# Mutating a minibinder against an AcrR family transcriptional regulator

The target was a bacterial transcriptional regulator of the AcrR family.

Target sequence: MAQRGRPRGFDRDHALRRAMELFWQVGYEGASLTALTTAMGITPPSLYAAFGDKEALFREAVGLYDRTEGAEADRALWTEPTARGAVREMLLANVAASTDPHKPSGCMIVLAAMTGPARGDQVRAFLAESRRTSAEALRRRLDDGRRSGELPPDTDIDTLAGFYVTVLHGLSIQARDGAGRAALAAVVEQAMRAWPAAGHPPADLVRAGAPTARAGRRPGGPSGP

Starting binder sequence: MKNFFFYPIPKGRLLAISEALSEELDKRFPNPKEYGKARRKFFTLLFKSGKKKVTFEELLEKV

Predicted structure:
């Protein structure tokens, strides 16, 4: 009875990778159980026995994505010598992962559950939490840079992290829209031009009037004290 | 913070490690530049361990 026409098992790791690639390409709602089992090369009973259900399979697929496609970005964020370098290399790692021609474009964590039922959707909530965890990791690295003296002590860490998280997610969307690696790397370099300079203007420039314009001083203008 | 497997480590666990490390490094390195060097050394050692099981205390001793 058992094993009529098939071996007794399948390569679970291979099947999970195939599921991850499908979810990455078409999203959670776009991946029917039939499409999943076909891509994975297994039967529906085997999927349920090995992974539980579609949501459990998706959670495992996100975990695989994080530890494979997200690995270099994580390394960069935590180990680069400077916070500026950490942000730059994390963004470039995302560009590389998002633009590999042999893989789906963009980032699964950004793209896989952007649409679908809003209320009670645990998959969308799961990905939002994953994105929030990534944003917090970035915020932490920037705060460490402020604590270590690289960034000015008055740096608004929350706003700076929000800016680079916005860039990170936008790179994913543009990659999905067909932007190439070189173009997105140029966007990263532009984003790095926004990195904070010295936190305070020179005292002489702020005491008499804002150095807000390049208008020349007029003779007889207000004398500073 | 005990019994880590190195890489890959879930992002939430890295955040917990980072928070615990900050508490210890504040005690050991009040100078901001030395603090930053020790922090990066800790994470570099963490990621270089590969799949070798190490503990927070073992890594902290090496910074």
């Amino acid at each position: 009875m058992a094993q009529r026409g098939r071996p007794r098992g399948f390569d679970r790791d291979h099947a999970l990778r195939r599921a991850m690639e499908l979810f990455w390409q078409v999203g959670y709602e776009g991946a029917s159980l039939t499409a999943l089992t076909t891509a994975m090369g297994i039967t529906p009973p085997s999927l349920y026995a090995a992974f539980g259900d579609k949501e459990a399979l998706f959670r495992e697929a996100v975990g695989l994505y994080d530890r494979t496609e997200g690995a270099e970005a994580d390394r960069a964020l935590w180990t680069e010598p400077t916070a500026r370098g950490a942000v730059r290399e994390m963004l470039l790692a995302n560009v590389a992962a998002s633009t590999d021609p042999h893989k789906p474009s963009g980032c699964m964590i950004v793209l896989a559950a952007m649409t679908g039922p809003a209320r009670g959707d645990q998959v969308r909530a799961f990905l939002a939490e994953s994105r929030r965890t990534s944003a917090e990791a970035l915020r932490r690295r920037l705060d460490d840079g402020r604590r270590s003296g690289e960034l000015p002590p008055d740096t608004d860490i929350d706003t700076l992290a929000g800016f680079y998280v916005t860039v990170l997610h936008g790179l994913s969307i543009q990659a999905r829209d067909g932007a190439g690696r070189a173009a997105l790397a140029a966007v990263v370099e532009q984003a790095m031009r926004a990195w904070p300079a010295a936190g305070h203007p020179p005292a002489d420039l702020v005491r008499a009037g804002a150095p807000t314009a390049r208008a020349g001083r007029r003779p007889g203008g207000p004398s500073g004290p | 913070m005990k019994n880590f497997f190195f890489y890959p480590i879930p992002k939430g666990r890295l955040l917990a490690i980072s928070e615990a490390l900050s508490e210890e490094l504040d005690k050991r390195f009040p100078n901001p530049k030395e603090y930053g060097k020790a922090r990066r050394k800790f994470f570099t050692l963490l990621f270089k361990s590969g799949k070798k099981k190490v503990t927070f205390e073992e890594l902290l001793e090496k910074v």

All structures and binding outcomes here were computed, and none was measured.

## Round 1: R39Y and R40V

Both mutations fell in the binder's second helix. R39 had formed a salt bridge with target D144, while R40 had rested against target P81 and hydrogen-bonded to its backbone, close to the like-charged target R141.

The pair rendered the binder far less potent in predicted binding than the starting design, which remained the reference. The variant could not be placed reliably on the target, so its contacts were unknown. Removing the salt bridge and hydrogen bond was a plausible cause, but neither mutation could be blamed individually.

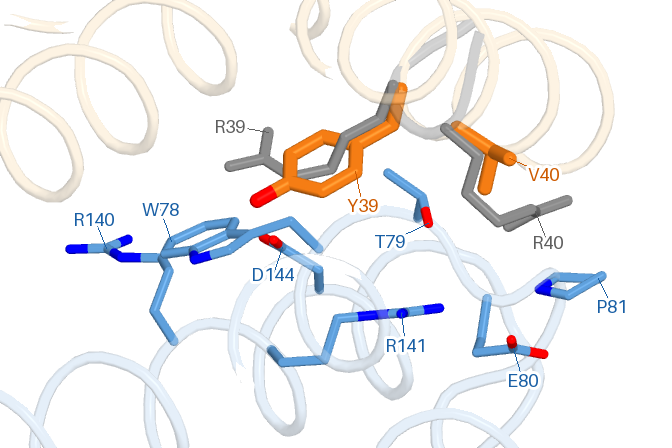
R39Y and R40V overlaid on the earlier pose, with old side chains in gray, new ones in orange, and target residues including P81, R141 and D144 in blue. The close-ups each come from a single predicted structure, whose polar contacts are dashed; the text goes by what most predictions agree on, which may be fewer bonds.

## Round 2: S18A

S18, in the binder's first helix, had lain against target W78. With S18A in place, predicted binding was far stronger than for the reference, and this variant became the new reference.

A18 kept the W78 contact and also touched target R140. Elsewhere, binder Y35 switched its hydrogen bond from target R147 to D144, and binder K11 reached target T133. A hydroxyl is costly to bury without a partner, so a plain methyl group probably suited the space between the tryptophan ring and the arginine side chain better.

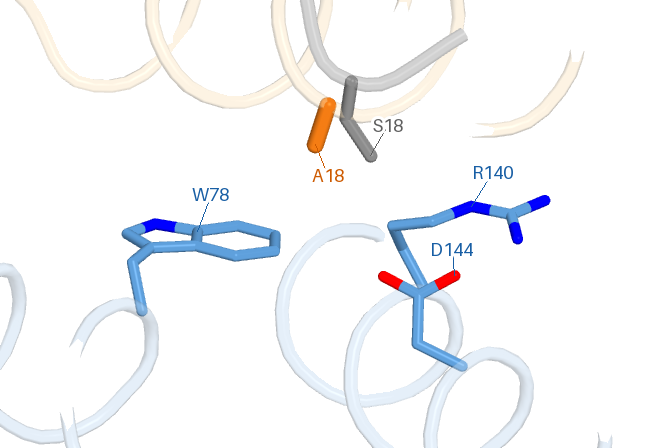
S18A beside target W78, R140 and D144.

## Round 3: A18N

The binder's A18, which touched target W78 and R140, was replaced by a larger, polar residue. With A18N, computed binding came out far weaker than for the reference, and alanine was retained.

N18 touched W78 but not R140, and the hydrogen bond from binder Y35 returned from target D144 to R147. This resembled the arrangement with serine, suggesting that the site accommodated a small nonpolar group better than a polar one.

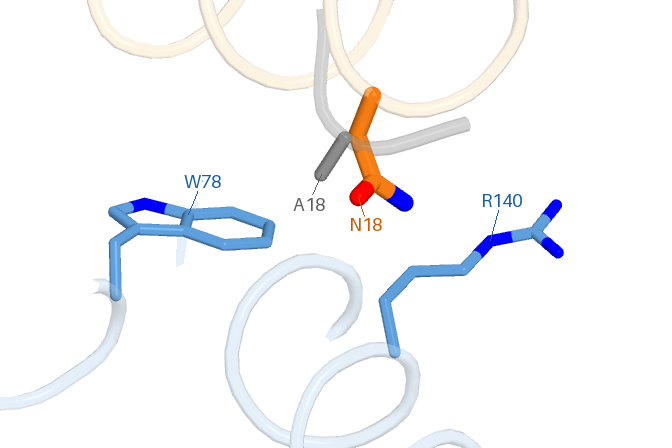
A18N beside target W78 and R140.

## Round 4: L15H

In the reference, L15 of the binder's first helix sat against target E136, A137 and R140. L15H amounted to a large downgrade in predicted binding and was set aside.

Of those partners, H15 kept only A137, and binder A18 also lost touch with target R140. The flat, polar imidazole was probably a poor substitute for a branched hydrocarbon that could cover both the alanine and the carbon stems of its charged neighbors.

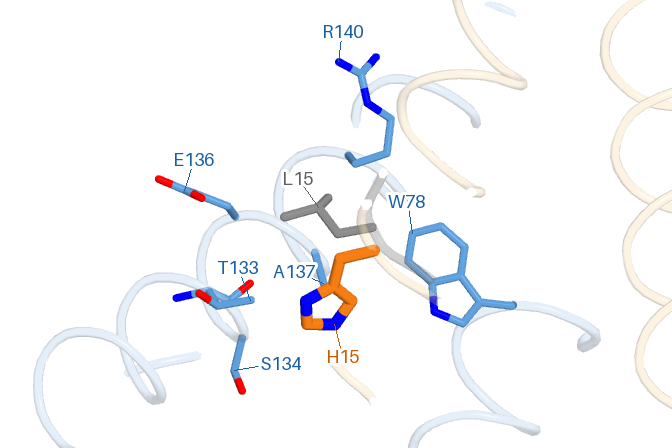
L15H among target residues including E136, A137 and R140.

## Round 5: L15E

This mutation put a negative charge where binder L15 had met target E136, A137 and R140. Its effect on modelled binding was strongly negative, and the reference stood.

E15 stayed against E136, bringing like charges together, and lost A137 and R140. Repulsion probably added to the more general cost of giving up leucine's nonpolar fit. A salt bridge gained between binder K11 and target D66 did not compensate.

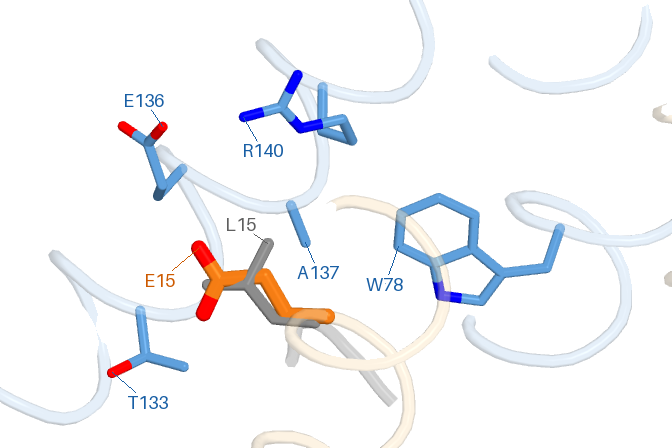
L15E with target W78, T133, E136, A137 and R140.

## Round 6: E19M and R39E

The binder was changed by E19M in its first helix and R39E in its second. E19 had only grazed target R140. R39 had hydrogen-bonded to the backbone of target W78 and lain against target D144 and the like-charged R141. What followed was a large impairment of predicted binding, and neither mutation was kept.

M19 remained at the fringe of R140. E39 formed a salt bridge with R140 but sat near the negative D144, and binder D26 lost its salt bridge with target R147. The charge reversal seemed the likelier cause, although this round did not isolate it.

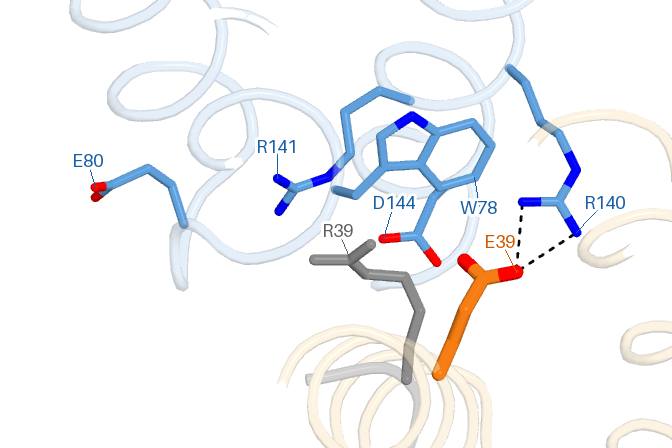
R39E near target W78, R140, R141 and D144.

## Round 7: R39D

Binder R39 was next mutated alone, removing the side chain that reached the target's W78 backbone, R141 and D144. R39D rendered the binder far less potent in the prediction, so arginine stayed.

No dependable bound arrangement emerged. Aspartate is short, cannot donate a side-chain hydrogen bond as arginine does, and would be expected to repel D144. Since the tyrosine and glutamate variants had also fared badly, albeit alongside other mutations, the position appeared to favor a long, positive hydrogen-bond donor.

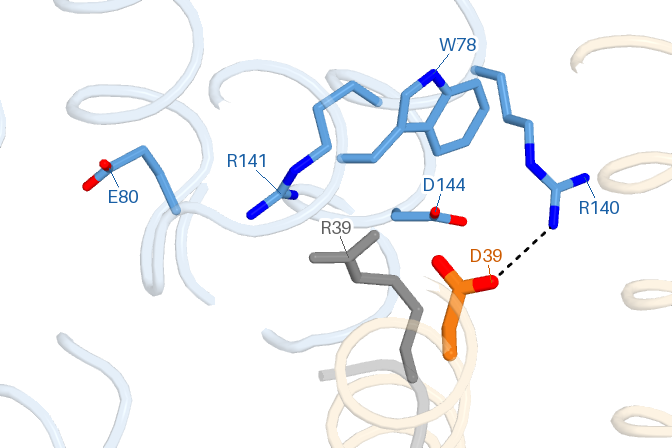
R39D with target W78, E80, R140, R141 and D144.

## Round 8: L15Y and A18S

In the binder's first helix, L15 had contacted target E136, A137 and R140, and A18 had contacted target W78 and R140. With L15Y and A18S in place, computed binding was far weaker than for the reference, and both were dropped.

The modelled complex was too uncertain for its contacts to be read. A18S undid the favorable mutation of round 2 and probably explained some of the loss. The bulky tyrosine may have added to it, but its share was unknown.

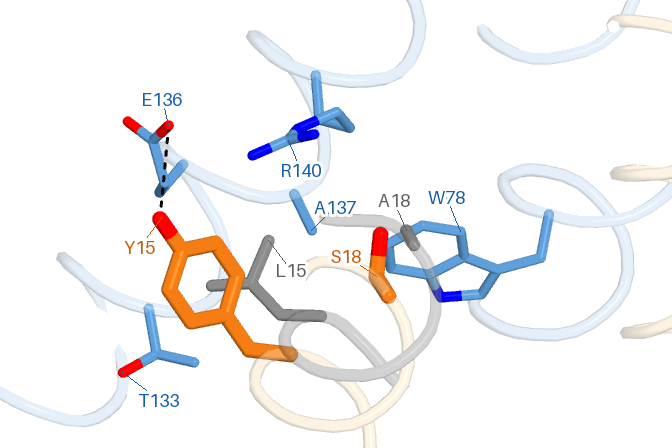
L15Y and A18S near target W78, E136, A137 and R140.

## Round 9: P8F and K48E

P8, in a binder loop, had leaned on target R67, while K48, in the binder's second helix, had made no lasting contact with the target. With P8F and K48E, predicted binding came out about equal to that of the reference, which was left unchanged.

F8 still met R67, and E48 found no consistent partner. The loop contact seemed to tolerate a very different side chain, and position 48 seemed to lie outside the interface, though offsetting effects could not be excluded.

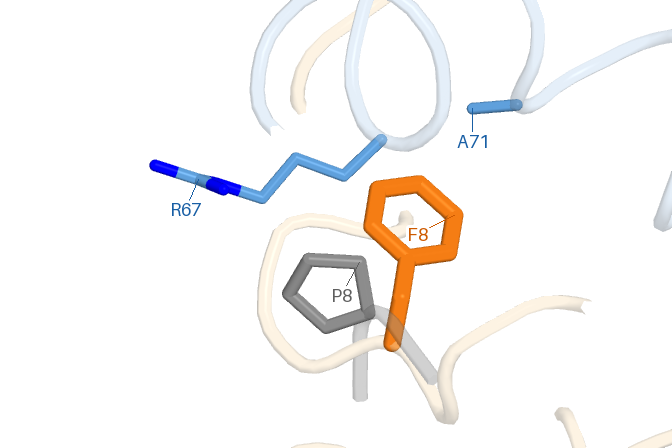
P8F beside target R67 and A71.

## Round 10: L15F

Phenylalanine kept binder position 15 hydrophobic but enlarged the side chain that had fitted against target E136, A137 and R140. L15F proved a large downgrade to modelled binding, and leucine was kept.

F15 touched E136 and R140 but missed A137, while binder K11 lost contact with target T133 and S134. Hydrophobicity alone was apparently insufficient: a rigid ring probably could not follow this surface as leucine did.

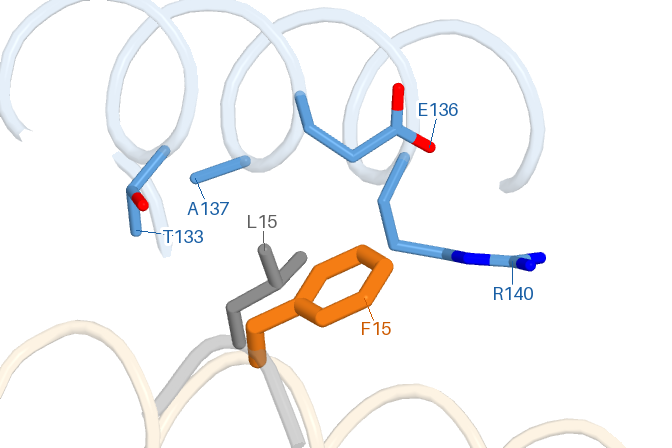
L15F with target T133, E136, A137 and R140.

## Round 11: L15K and F43L

These mutations involved both binder helices. L15 had covered target E136, A137 and R140, and F43 had rested against target W78. Their joint effect on predicted binding was strongly negative, and neither was carried forward.

The prediction gave no trustworthy placement of the binder. Lysine brought charge to a site that seemed to prefer hydrocarbon, and F43L removed an aromatic partner of W78. Either or both could have caused the loss.

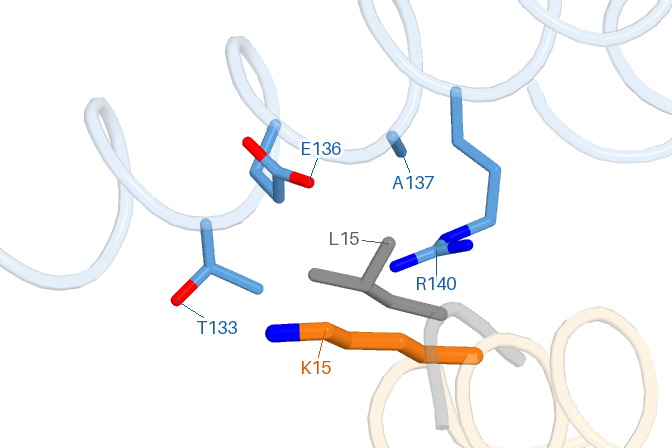
L15K with target T133, E136, A137 and R140.

## Round 12: K11S

The binder's first helix was changed by K11S, at a lysine that had formed a salt bridge with target D74 and touched target T133 and S134. What followed was essentially no net effect on computed binding, and the reference kept K11.

S11 hydrogen-bonded to target D66 and D74, and its backbone also bonded to D66. These interactions plausibly made up for the salt bridge. The hydrogen bond between binder S22 and target R147 disappeared without evident cost.

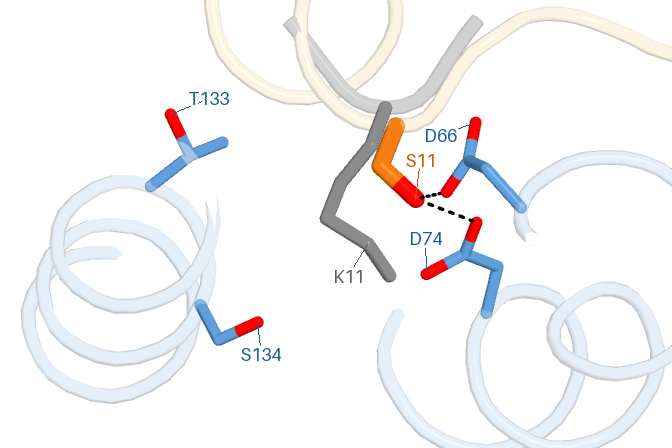
K11S among target D66, D74, T133 and S134.

## Round 13: Y35H

Y35, in the binder's second helix, had hydrogen-bonded to target D144 and lain across D144, R147 and S148. Y35H rendered the binder far less potent in modelled binding and was not adopted.

H35 only brushed R147. Contacts in the binder's first helix also vanished, including L14 with target W78 and A18 with target R140. Histidine was probably too short to replace the phenol, whose ring and hydroxyl may have helped seat both helices.

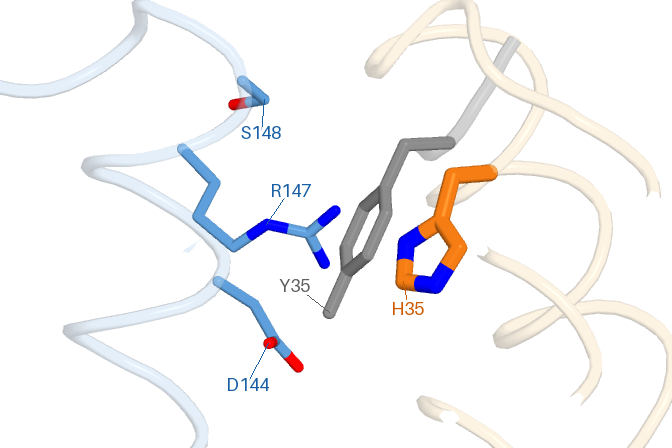
Y35H beside target D144, R147 and S148.

## Round 14: F43N

Binder F43 had set its ring against target W78. With F43N in place, predicted binding was far weaker than for the reference, so phenylalanine stayed.

N43 lost W78 and made only glancing contact with target T79, P81, R141 and D144. The binder moved on the target, with its R40 now bonding to the backbone of target S148 and its P32 leaving that residue. This suggested that a large nonpolar group against W78 helped fix the binder's position.

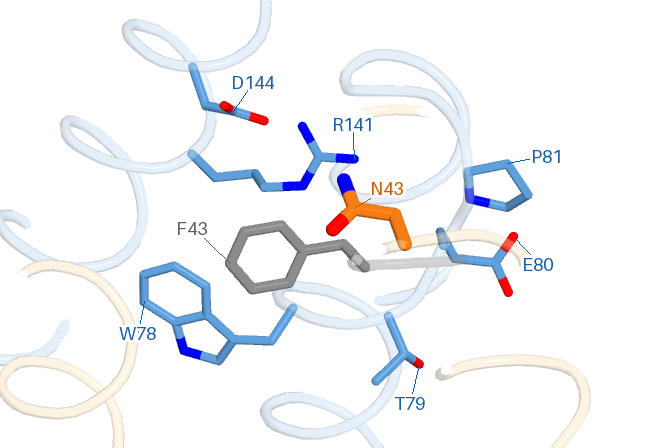
F43N near target W78, T79, P81, R141 and D144, with the old binder overlaid on the new pose.

## Round 15: L15R

A long, positive side chain replaced binder L15, which had contacted target E136, A137 and R140. With L15R, computed binding came out far weaker than for the reference, and the mutation was discarded.

R15 lay against target W78 instead of pairing with E136. Binder K11 exchanged its salt bridge with target D74 for one with D66 and lost target T133 and S134. As with the other single mutations here, the likely problem was the loss of leucine's compact, nonpolar fit.

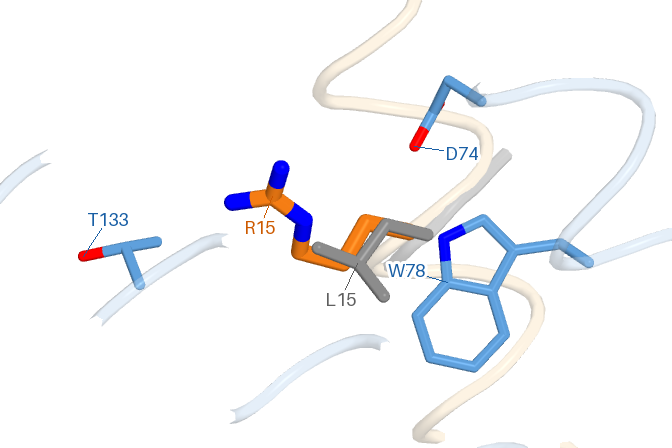
L15R near target D74, W78 and T133, with the old binder overlaid on the new pose.

## Round 16: S22A and R40H

S22, in the binder's first helix, had hydrogen-bonded to target R147, and R40, in its second, had touched target P81. Together, S22A and R40H were an upgrade to predicted binding, and the variant became the reference.

A22 settled against target R140, as did binder E19. H40 kept the P81 contact and hydrogen-bonded to the backbone of target T79. Closer packing around R140, the new hydrogen bond, or both may have helped, but neither mutation was tested alone.

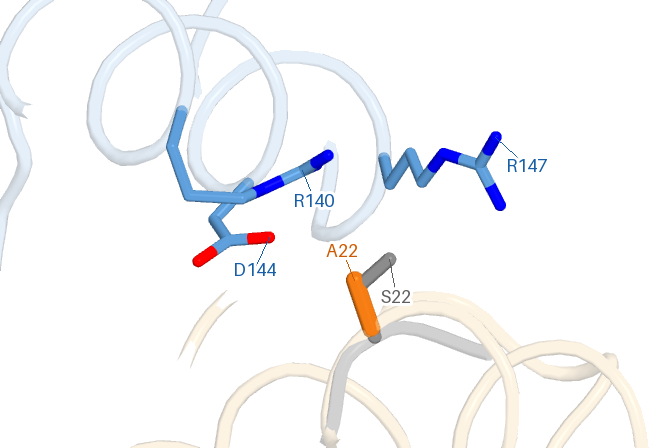
S22A beside target R140, D144 and R147.

## The final design and what the target favored

The best design came from round 16 and carried S18A, S22A and R40H. Its predicted binding was far stronger than that of the start, and its interface was modelled with confidence.

Final binder sequence: MKNFFFYPIPKGRLLAIAEALAEELDKRFPNPKEYGKARHKFFTLLFKSGKKKVTFEELLEKV

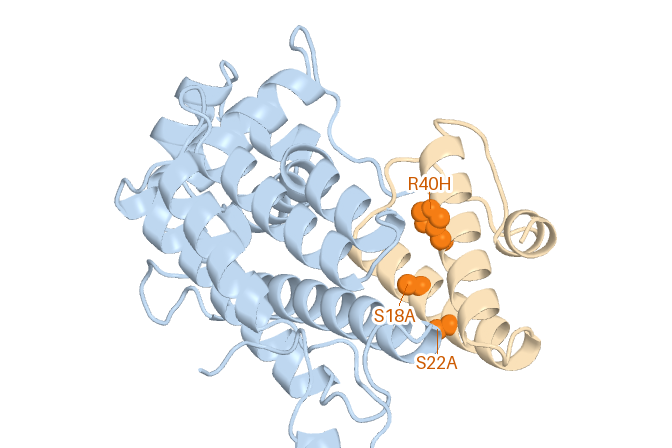
The whole final complex, with the target in pale blue, the binder in pale orange, and the side chains changed by S18A, S22A and R40H as orange spheres.

The predictions favored a binder that surrounded target W78 with nonpolar side chains, here L14, A18, F43 and F47, although L14 and F47 were never varied. Binder position 18 did best with a small nonpolar residue, and position 43 with an aromatic ring. Position 15 favored leucine's shape against target E136, A137 and R140. Near target D144, the preferred binder residues were tyrosine at 35 and arginine at 39, each combining reach with hydrogen bonding.

Binder A22 and H40 were favored as a pair, beside target R140 and the target's T79 to P81 stretch respectively. Salt bridges from binder E19 to target R140 and from binder D26 to target R147 were present but not tested in isolation. Binder position 11 accepted either lysine or serine as a polar partner for target D74, and positions 8 and 48 appeared tolerant.

The predictions argued against polar residues at binder positions 18 and 43, charged or ring-bearing residues at 15, a shorter ring at 35, and negative charge at 39.